# A helical minibinder against heat shock protein 15

The starting design was a 64-residue minibinder, an N-terminal loop followed by two helices, lying against a basic surface of heat shock protein 15.

Target sequence: MAADEKVRIDKWLWAARFYRTRSLAKEAIEGGKVHCEGVRVKVSKEVRPGMVFTIRQGFDEKTVTVKALSDVRGPATVAQMLYEETAESITQREQLTANRQAQNLAHPDHRPSKKDRRQIHKFQDSWK

Starting binder sequence: GPQPPLPPDASPEEIEDYLDEEDTINSEMYDYLMAKGGDPEEVERTYMYYHNLIKSLKRALRAQ

Backbone model:
């Protein structure tokens, strides 16, 4: 991704793994869970490096500075390179976690299906 | 579960949303196979195969 390309906030949040899907990211934005420097954002907001977002995820709230843009969702280690959480945000989350352990461990992950792969190949064939 | 098939009259935005969901699935497959102790070289090759396929389809969509 070139550094001067523009990425919508819903796509960036998904690429950075704040939300599992673009639909969930759009819902969070529409629900007022994402602010840019204190201002509620719209789904179409374009992201640039250096912007500061406050992102609410359940009981947690993270304030992050955008370090890089991406329009694809990669592995978690790559996604973590897209932003840096502010020190104040980390401290606040750690204090809230100590006061409340609301996250339980055994939340089962959804297993991806190989059938989705075969469908995408049929889509490609129709395009030639 | 797997994504429902795209209708034949899907808009370019609907097609791009579909392809972005395929990226989500591909990234989840990577995480799943790594967590299950998969061979890193094989897991990386599988990820890159679908990553490049999805990228090429997005490029074709934008060329229309």
């Amino acid at each position: 991704m070139a550094a001067d390309e523009k990425v919508r906030i819903d796509k960036w949040l998904w690429a950075a793994r704040f939300y599992r899907t673009r639909s969930l990211a759009k819902e969070a934005i529409e629900g007022g869970k994402v602010h840019c420097e204190g201002v509620r954002v719209k789904v179409s907001k374009e992201v640039r490096p250096g912007m500061v977002f406050t992102i609410r995820q359940g009981f947690d709230e993270k304030t992050v500075t955008v370090k890089a843009l991406s329009d694809v969702r990669g592995p978690a280690t790559v996604a973590q390179m897209l932003y840096e959480e502010t020190a104040e945000s980390i401290t606040q989350r750690e204090q809230l976690t100590a006061n409340r352990q609301a996250q339980n461990l055994a939340h089962p992950d959804h297993r991806p299906s190989k059938k989705d792969r075969r469908q995408i190949h049929k889509f490609q064939d129709s395009w030639k | 579960g797997p994504q429902p098939p795209l209708p034949p009259d899907a808009s370019p935005e609907e097609i791009e949303d579909y392809l972005d969901e395929e990226d989500t699935i591909n990234s989840e497959m990577y995480d799943y196979l790594m967590a299950k102790g998969g061979d890193p070289e094989e897991v990386e090759r599988t990820y890159m195969y679908y990553h490049n396929l999805i990228k090429s389809l997005k490029r074709a969509l934008r060329a229309q």

Binder helix 1 presented a row of carboxylates: E16, D17, D20, E28 and D31 formed salt bridges among target K11, R17, R20 and R22. Between them, binder D23, T24 and S27 lay against target W14 and the loop around R73. Helix 2 rested mainly on the target's C-terminal segment, from I120 to W127.

All structures and changes in binding described here were computed, and none was measured experimentally. Each mutant was built on, and compared with, the best design so far, called the reference.

## 1. D31A

D31A, in helix 1, was predicted to weaken binding. The aspartate had formed a salt bridge with target R17, which a methyl side chain cannot do. The mutant could not be placed reliably on the target, so loss of this charge pair is an inferred cause.

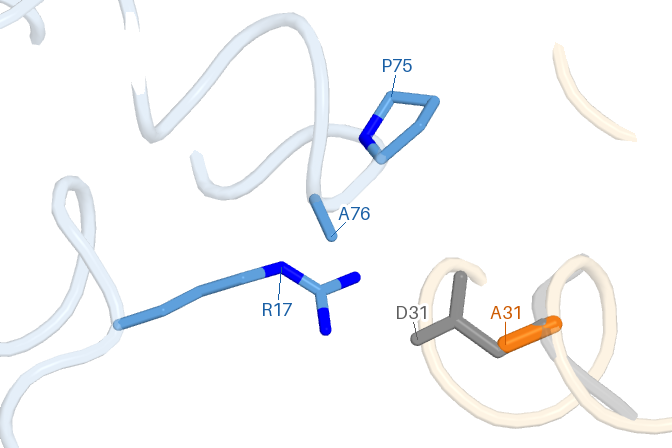
D31A overlaid on the reference pose near target R17, P75 and A76, with the old side chain gray, the new one orange and target residues blue. These views use one predicted model apiece and draw its polar contacts as dashes; the description keeps to bonds found in a majority of the models.

## 2. D31W

With D31W, predicted binding was also reduced. Tryptophan can stack against arginine, but it offers target R17 no negative charge, and no dependable pose emerged. Since a small and a large replacement both fell behind, the carboxylate probably mattered more than side-chain volume.

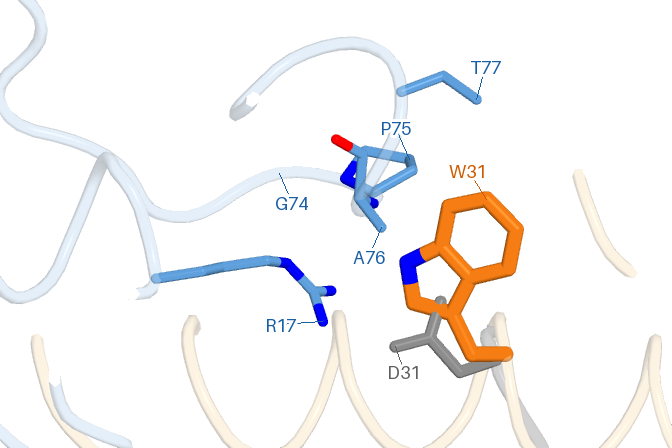
D31W superimposed on the reference pose, beside target R17 and G74 to T77.

## 3. E22L

E22L left predicted binding essentially unchanged and was not kept. This helix 1 glutamate had rested against target I120 without forming a salt bridge. Leucine might supply a similar nonpolar contact, although its position in the complex remained uncertain.

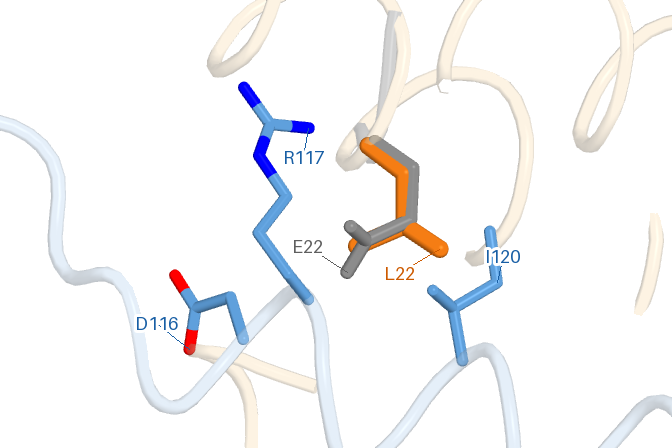
E22L laid onto the reference pose, with target D116, R117 and I120.

## 4. D17N + E28A

The double mutant D17N + E28A came out behind in the prediction. In helix 1, D17 had paired with target R22, while E28 had both lain along target R20 and paired with its charge. Neutralizing these acids plausibly reduced attraction to the basic surface, but the pose was unresolved and neither substitution was tested alone.

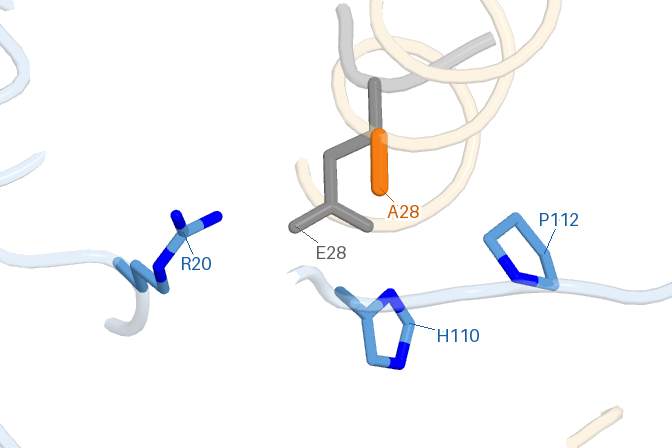
The E28A substitution, with target R20, H110 and P112.

## 5. S27E

S27E was predicted to impair binding. The serine, in helix 1, had hydrogen-bonded to target R17 and R73 while fitting closely against R73 and G74. Glutamate would complement the arginines in charge, but may be too long for a site so near the target backbone. No reliable structure was available to check this.

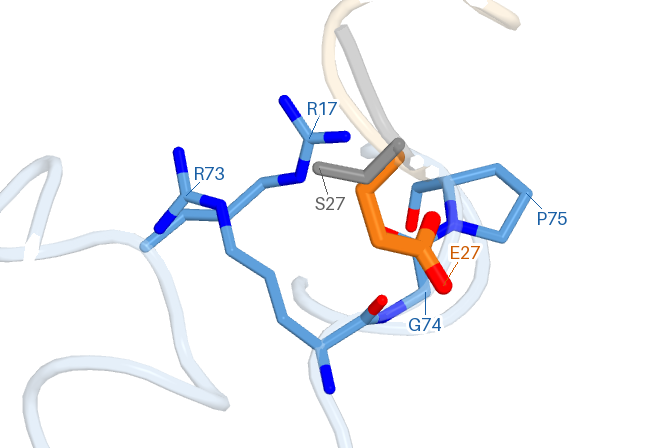
S27E overlaid on the reference pose, among target R17, R73, G74 and P75.

## 6. S27Q + Y32M

S27Q + Y32M was expected to be a weaker binder. Glutamine lengthened the side chain facing target R17 and R73. Further along helix 1, methionine replaced a tyrosine that had hydrogen-bonded to target R111 and leaned on R111 and P112. Crowding at the first site or lost contacts at the second could be responsible, and the uncertain pose did not distinguish them.

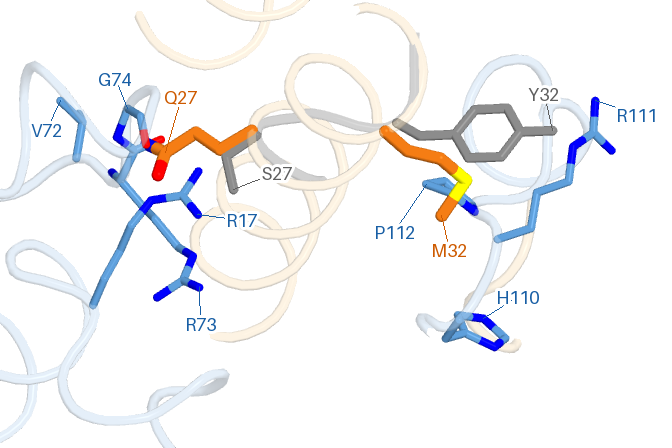
S27Q + Y32M on the reference pose, with target R17, V72 to G74 and H110 to P112.

## 7. K55Q

K55Q, in helix 2, was predicted to strengthen binding and became the reference. The lysine had made no consistent contact, whereas the glutamine settled against target V72. A neutral amide is probably easier to hold beside valine than a charged amine, and removing a positive charge may also have helped near so basic a target.

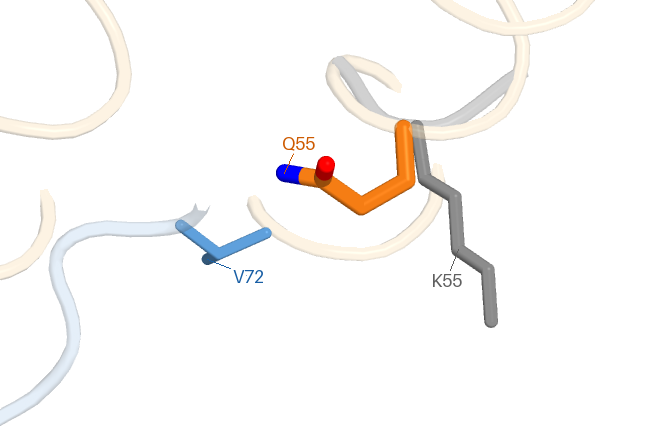
The K55Q substitution beside target V72.

## 8. E21R

Predicted binding was reduced by E21R. In the new reference, this helix 1 glutamate formed a salt bridge with target R20. Reversing its charge would remove that attraction and could introduce repulsion, a likely explanation even though the mutant had no well-defined pose.

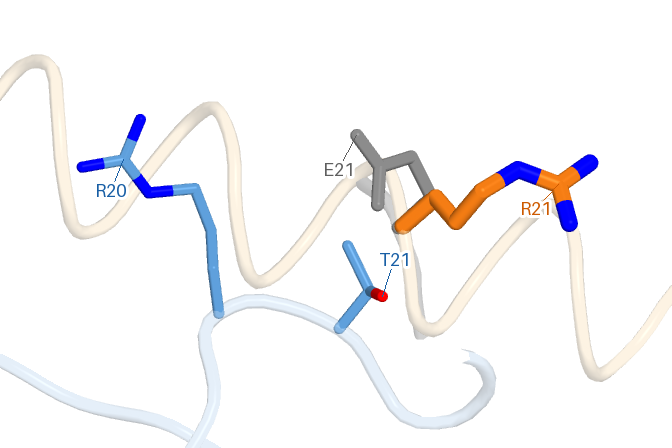
The E21R substitution, with target R20 and T21.

## 9. M29Y + I54F

M29Y + I54F came out behind the reference in the prediction. Binder M29 had only grazed target P112 and R117, as binder I54 had target I120. The mutant adopted a different pose, with its Y29 against target Q119, I120 and F123 and its F54 lacking a steady partner. The added aromatic bulk may have favored a poorer overall arrangement, though the two substitutions cannot be judged separately.

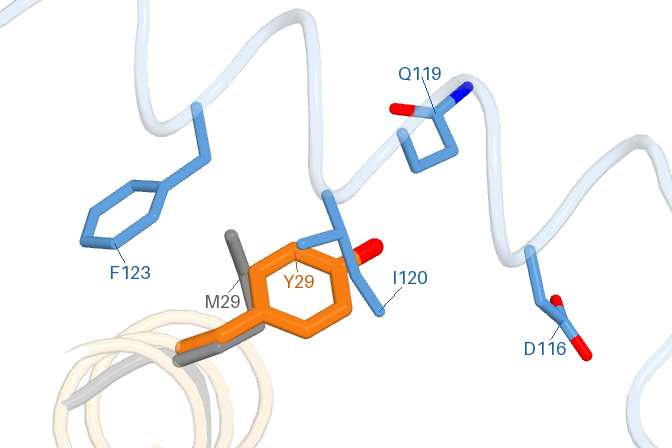
M29Y with the earlier binder laid onto the new pose, near target D116, Q119, I120 and F123.

## 10. Y50Q

Y50Q was predicted to weaken binding greatly. In the reference, this helix 2 tyrosine lay against target R117 and I120. An aromatic ring offers a broad face to both kinds of side chain, which flexible glutamine probably could not replace. The mutant's own placement was uncertain.

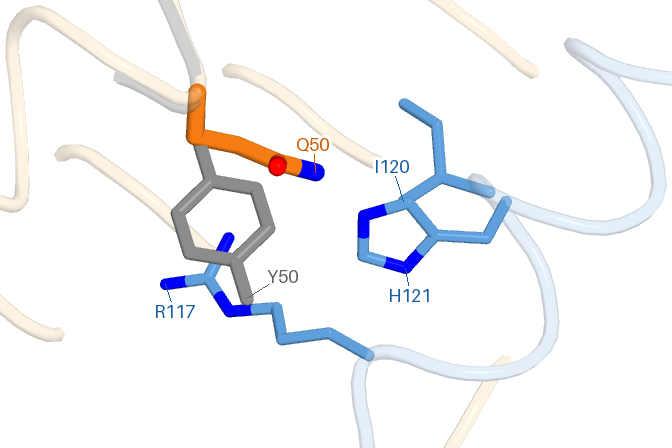
Y50Q superimposed on the reference pose, with target R117, I120 and H121.

## 11. S27M

S27M was expected to be a weaker binder. The serine had hydrogen-bonded to target R17 and nestled against target R73 and G74, and methionine lacks its hydroxyl. The mutant gave no trustworthy pose. Acidic, neutral polar and nonpolar replacements had now all fallen behind, glutamine as part of a pair, which suggests that their shared extra length was a liability.

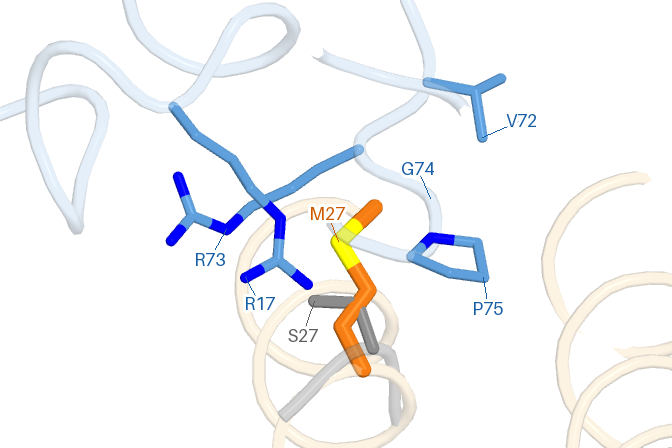
S27M laid onto the reference pose, beside target R17 and V72 to P75.

## 12. G1E

G1E, at the binder's N-terminus, was predicted to impair binding. The glycine had merely brushed target S113, and the mutant could not be positioned with confidence. The contacts do not explain this result.

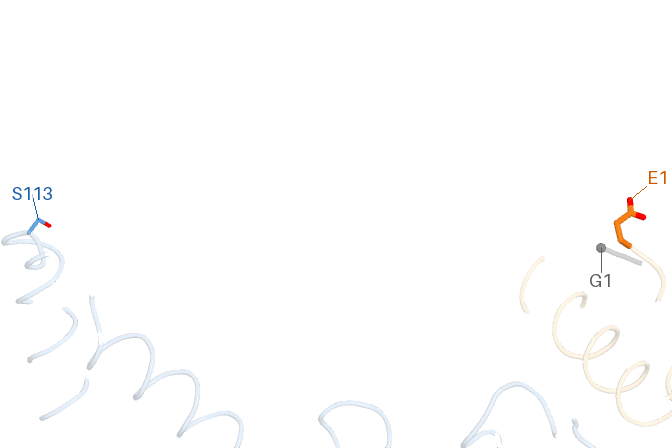
The G1E substitution near target S113.

## 13. Q3L + L61A

Q3L + L61A came out ahead in the prediction, and both substitutions joined K55Q in the reference. In the binder's loop, Q3 had made glancing contact with target Q119, while L3 had no regular partner. In helix 2, A61 still touched target W127, as leucine had. Elsewhere, binder E21 lost its salt bridge to target R20. These changes offer no clear reason for the gain, which cannot be assigned to either substitution.

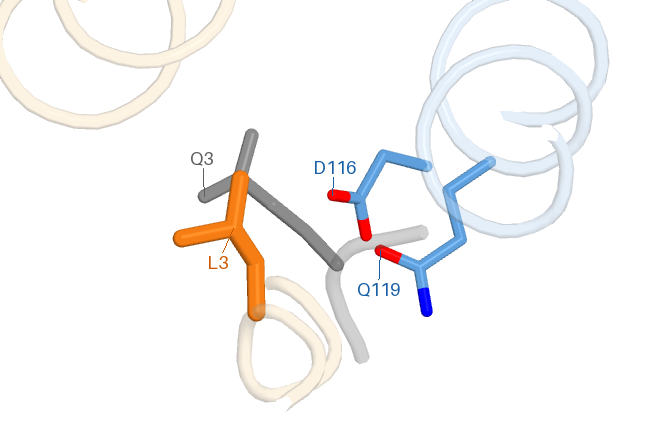
The Q3L substitution, with target D116 and Q119.

## 14. D23Q

D23Q was predicted to improve binding greatly and was carried forward. The helix 1 aspartate had simply rested on target W14. Glutamine preserved that contact, reached target V72 and hydrogen-bonded to the backbone of target R73. Its extra methylene gives reach, and its amide can donate a hydrogen bond, which a carboxylate cannot. A neutral group is probably also less costly to bury between tryptophan and valine.

The gain came despite the loss of salt bridges from binder D20 to target K11 and from binder R62 to target D71, along with the contact between binder L57 and target Q124. A good fit at this central site apparently outweighed them.

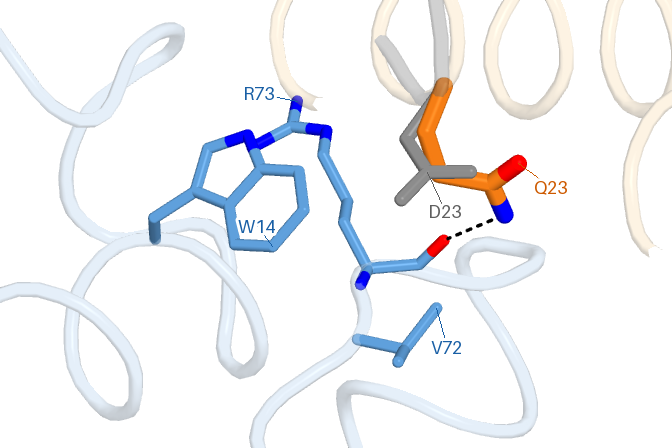
D23Q with the earlier binder overlaid on the new pose, among target W14, V72 and R73.

## 15. E21R

On this reference, E21R left predicted binding about the same and was not retained. Binder E21 now only skimmed target T21, so, unlike in mutant 8, it had no salt bridge to lose. The arginine lay against target T21 and hydrogen-bonded to target S23. Those gains may have been offset elsewhere, as binder D17 lost its pairing with target R22 and binder S27 its packing against target R73.

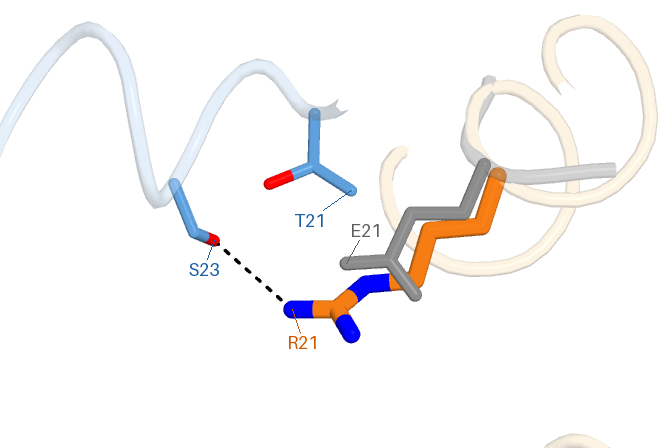
E21R with the earlier binder laid onto the new pose, beside target T21 and S23.

## 16. Q23R + Y32I

Predicted binding was sharply reduced for Q23R + Y32I. Binder R23 remained against target W14 and V72 but lost glutamine's hydrogen bond to the backbone of target R73. Binder I32 reached target I120, whereas the tyrosine had no stable contact in this reference, and the pose shifted. The missing hydrogen bond and a positive charge near target R73 are plausible causes, but a contribution from Y32I cannot be excluded.

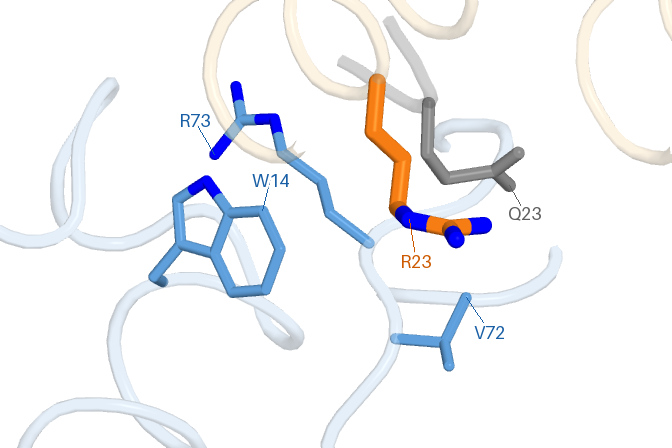
The Q23R substitution, with target W14, V72 and R73.

## 17. E28Y

E28Y was expected to be a much weaker binder. Tyrosine stayed against target R20 and added packing and a hydrogen bond with target R73, but gave up glutamate's salt bridge to R20. The binder also moved, and its T24 lost a hydrogen bond to the backbone of target R20. The new contacts apparently could not compensate for a looser hold on that residue.

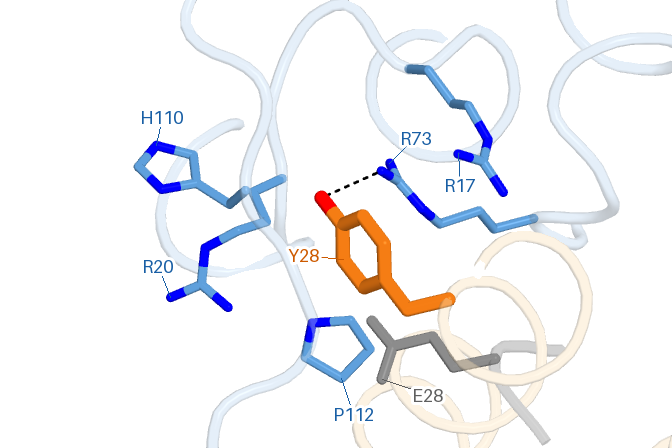
The E28Y substitution, with target R17, R20, R73, H110 and P112.

## The final design

The best design was mutant 14, which carried Q3L + D23Q + K55Q + L61A and was expected to be a far stronger binder than the starting design.

Final binder sequence: GPLPPLPPDASPEEIEDYLDEEQTINSEMYDYLMAKGGDPEEVERTYMYYHNLIQSLKRAARAQ

Its interface was predicted with confidence and centered on helix 1. The target's C-terminal segment no longer figured among the main contacts.

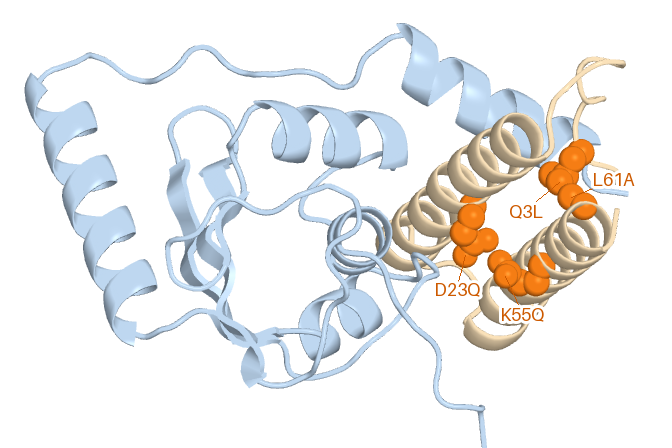
The final complex, with the target pale blue, the binder pale orange and side chains that differ from the start as orange spheres.

## What this target wants from a binder

The predictions favored a helix with acidic side chains flanking a neutral, hydrogen-bonding center. Binder E16 paired with target K11, binder D17 and D20 with target R22, binder E28 with target R20, and binder D31 with target R17. The evidence for keeping an acid was most direct at positions 28 and 31.

At the center, they favored glutamine at binder position 23, spanning target W14, V72 and the R73 backbone, and a small serine at 27, beside target R17 and G74. Binder T24, never varied, hydrogen-bonded to target W14 and the R20 backbone. Nearby, neutral Q55 on the binder covered target V72, and binder Y30 and Y47 lay against target P75. Tyrosine was also strongly preferred to glutamine at binder position 50, although it was not a main contact in the final pose.

The predictions argued against long side chains at 27, a charge at 23 (with arginine tested only in a pair), paired aromatic substitutions at 29 and 54, and exchanging an acid that held a target arginine for an aromatic ring. Binder K58 and R62 remained near the like-charged target K11, a possible repulsion that was left untested.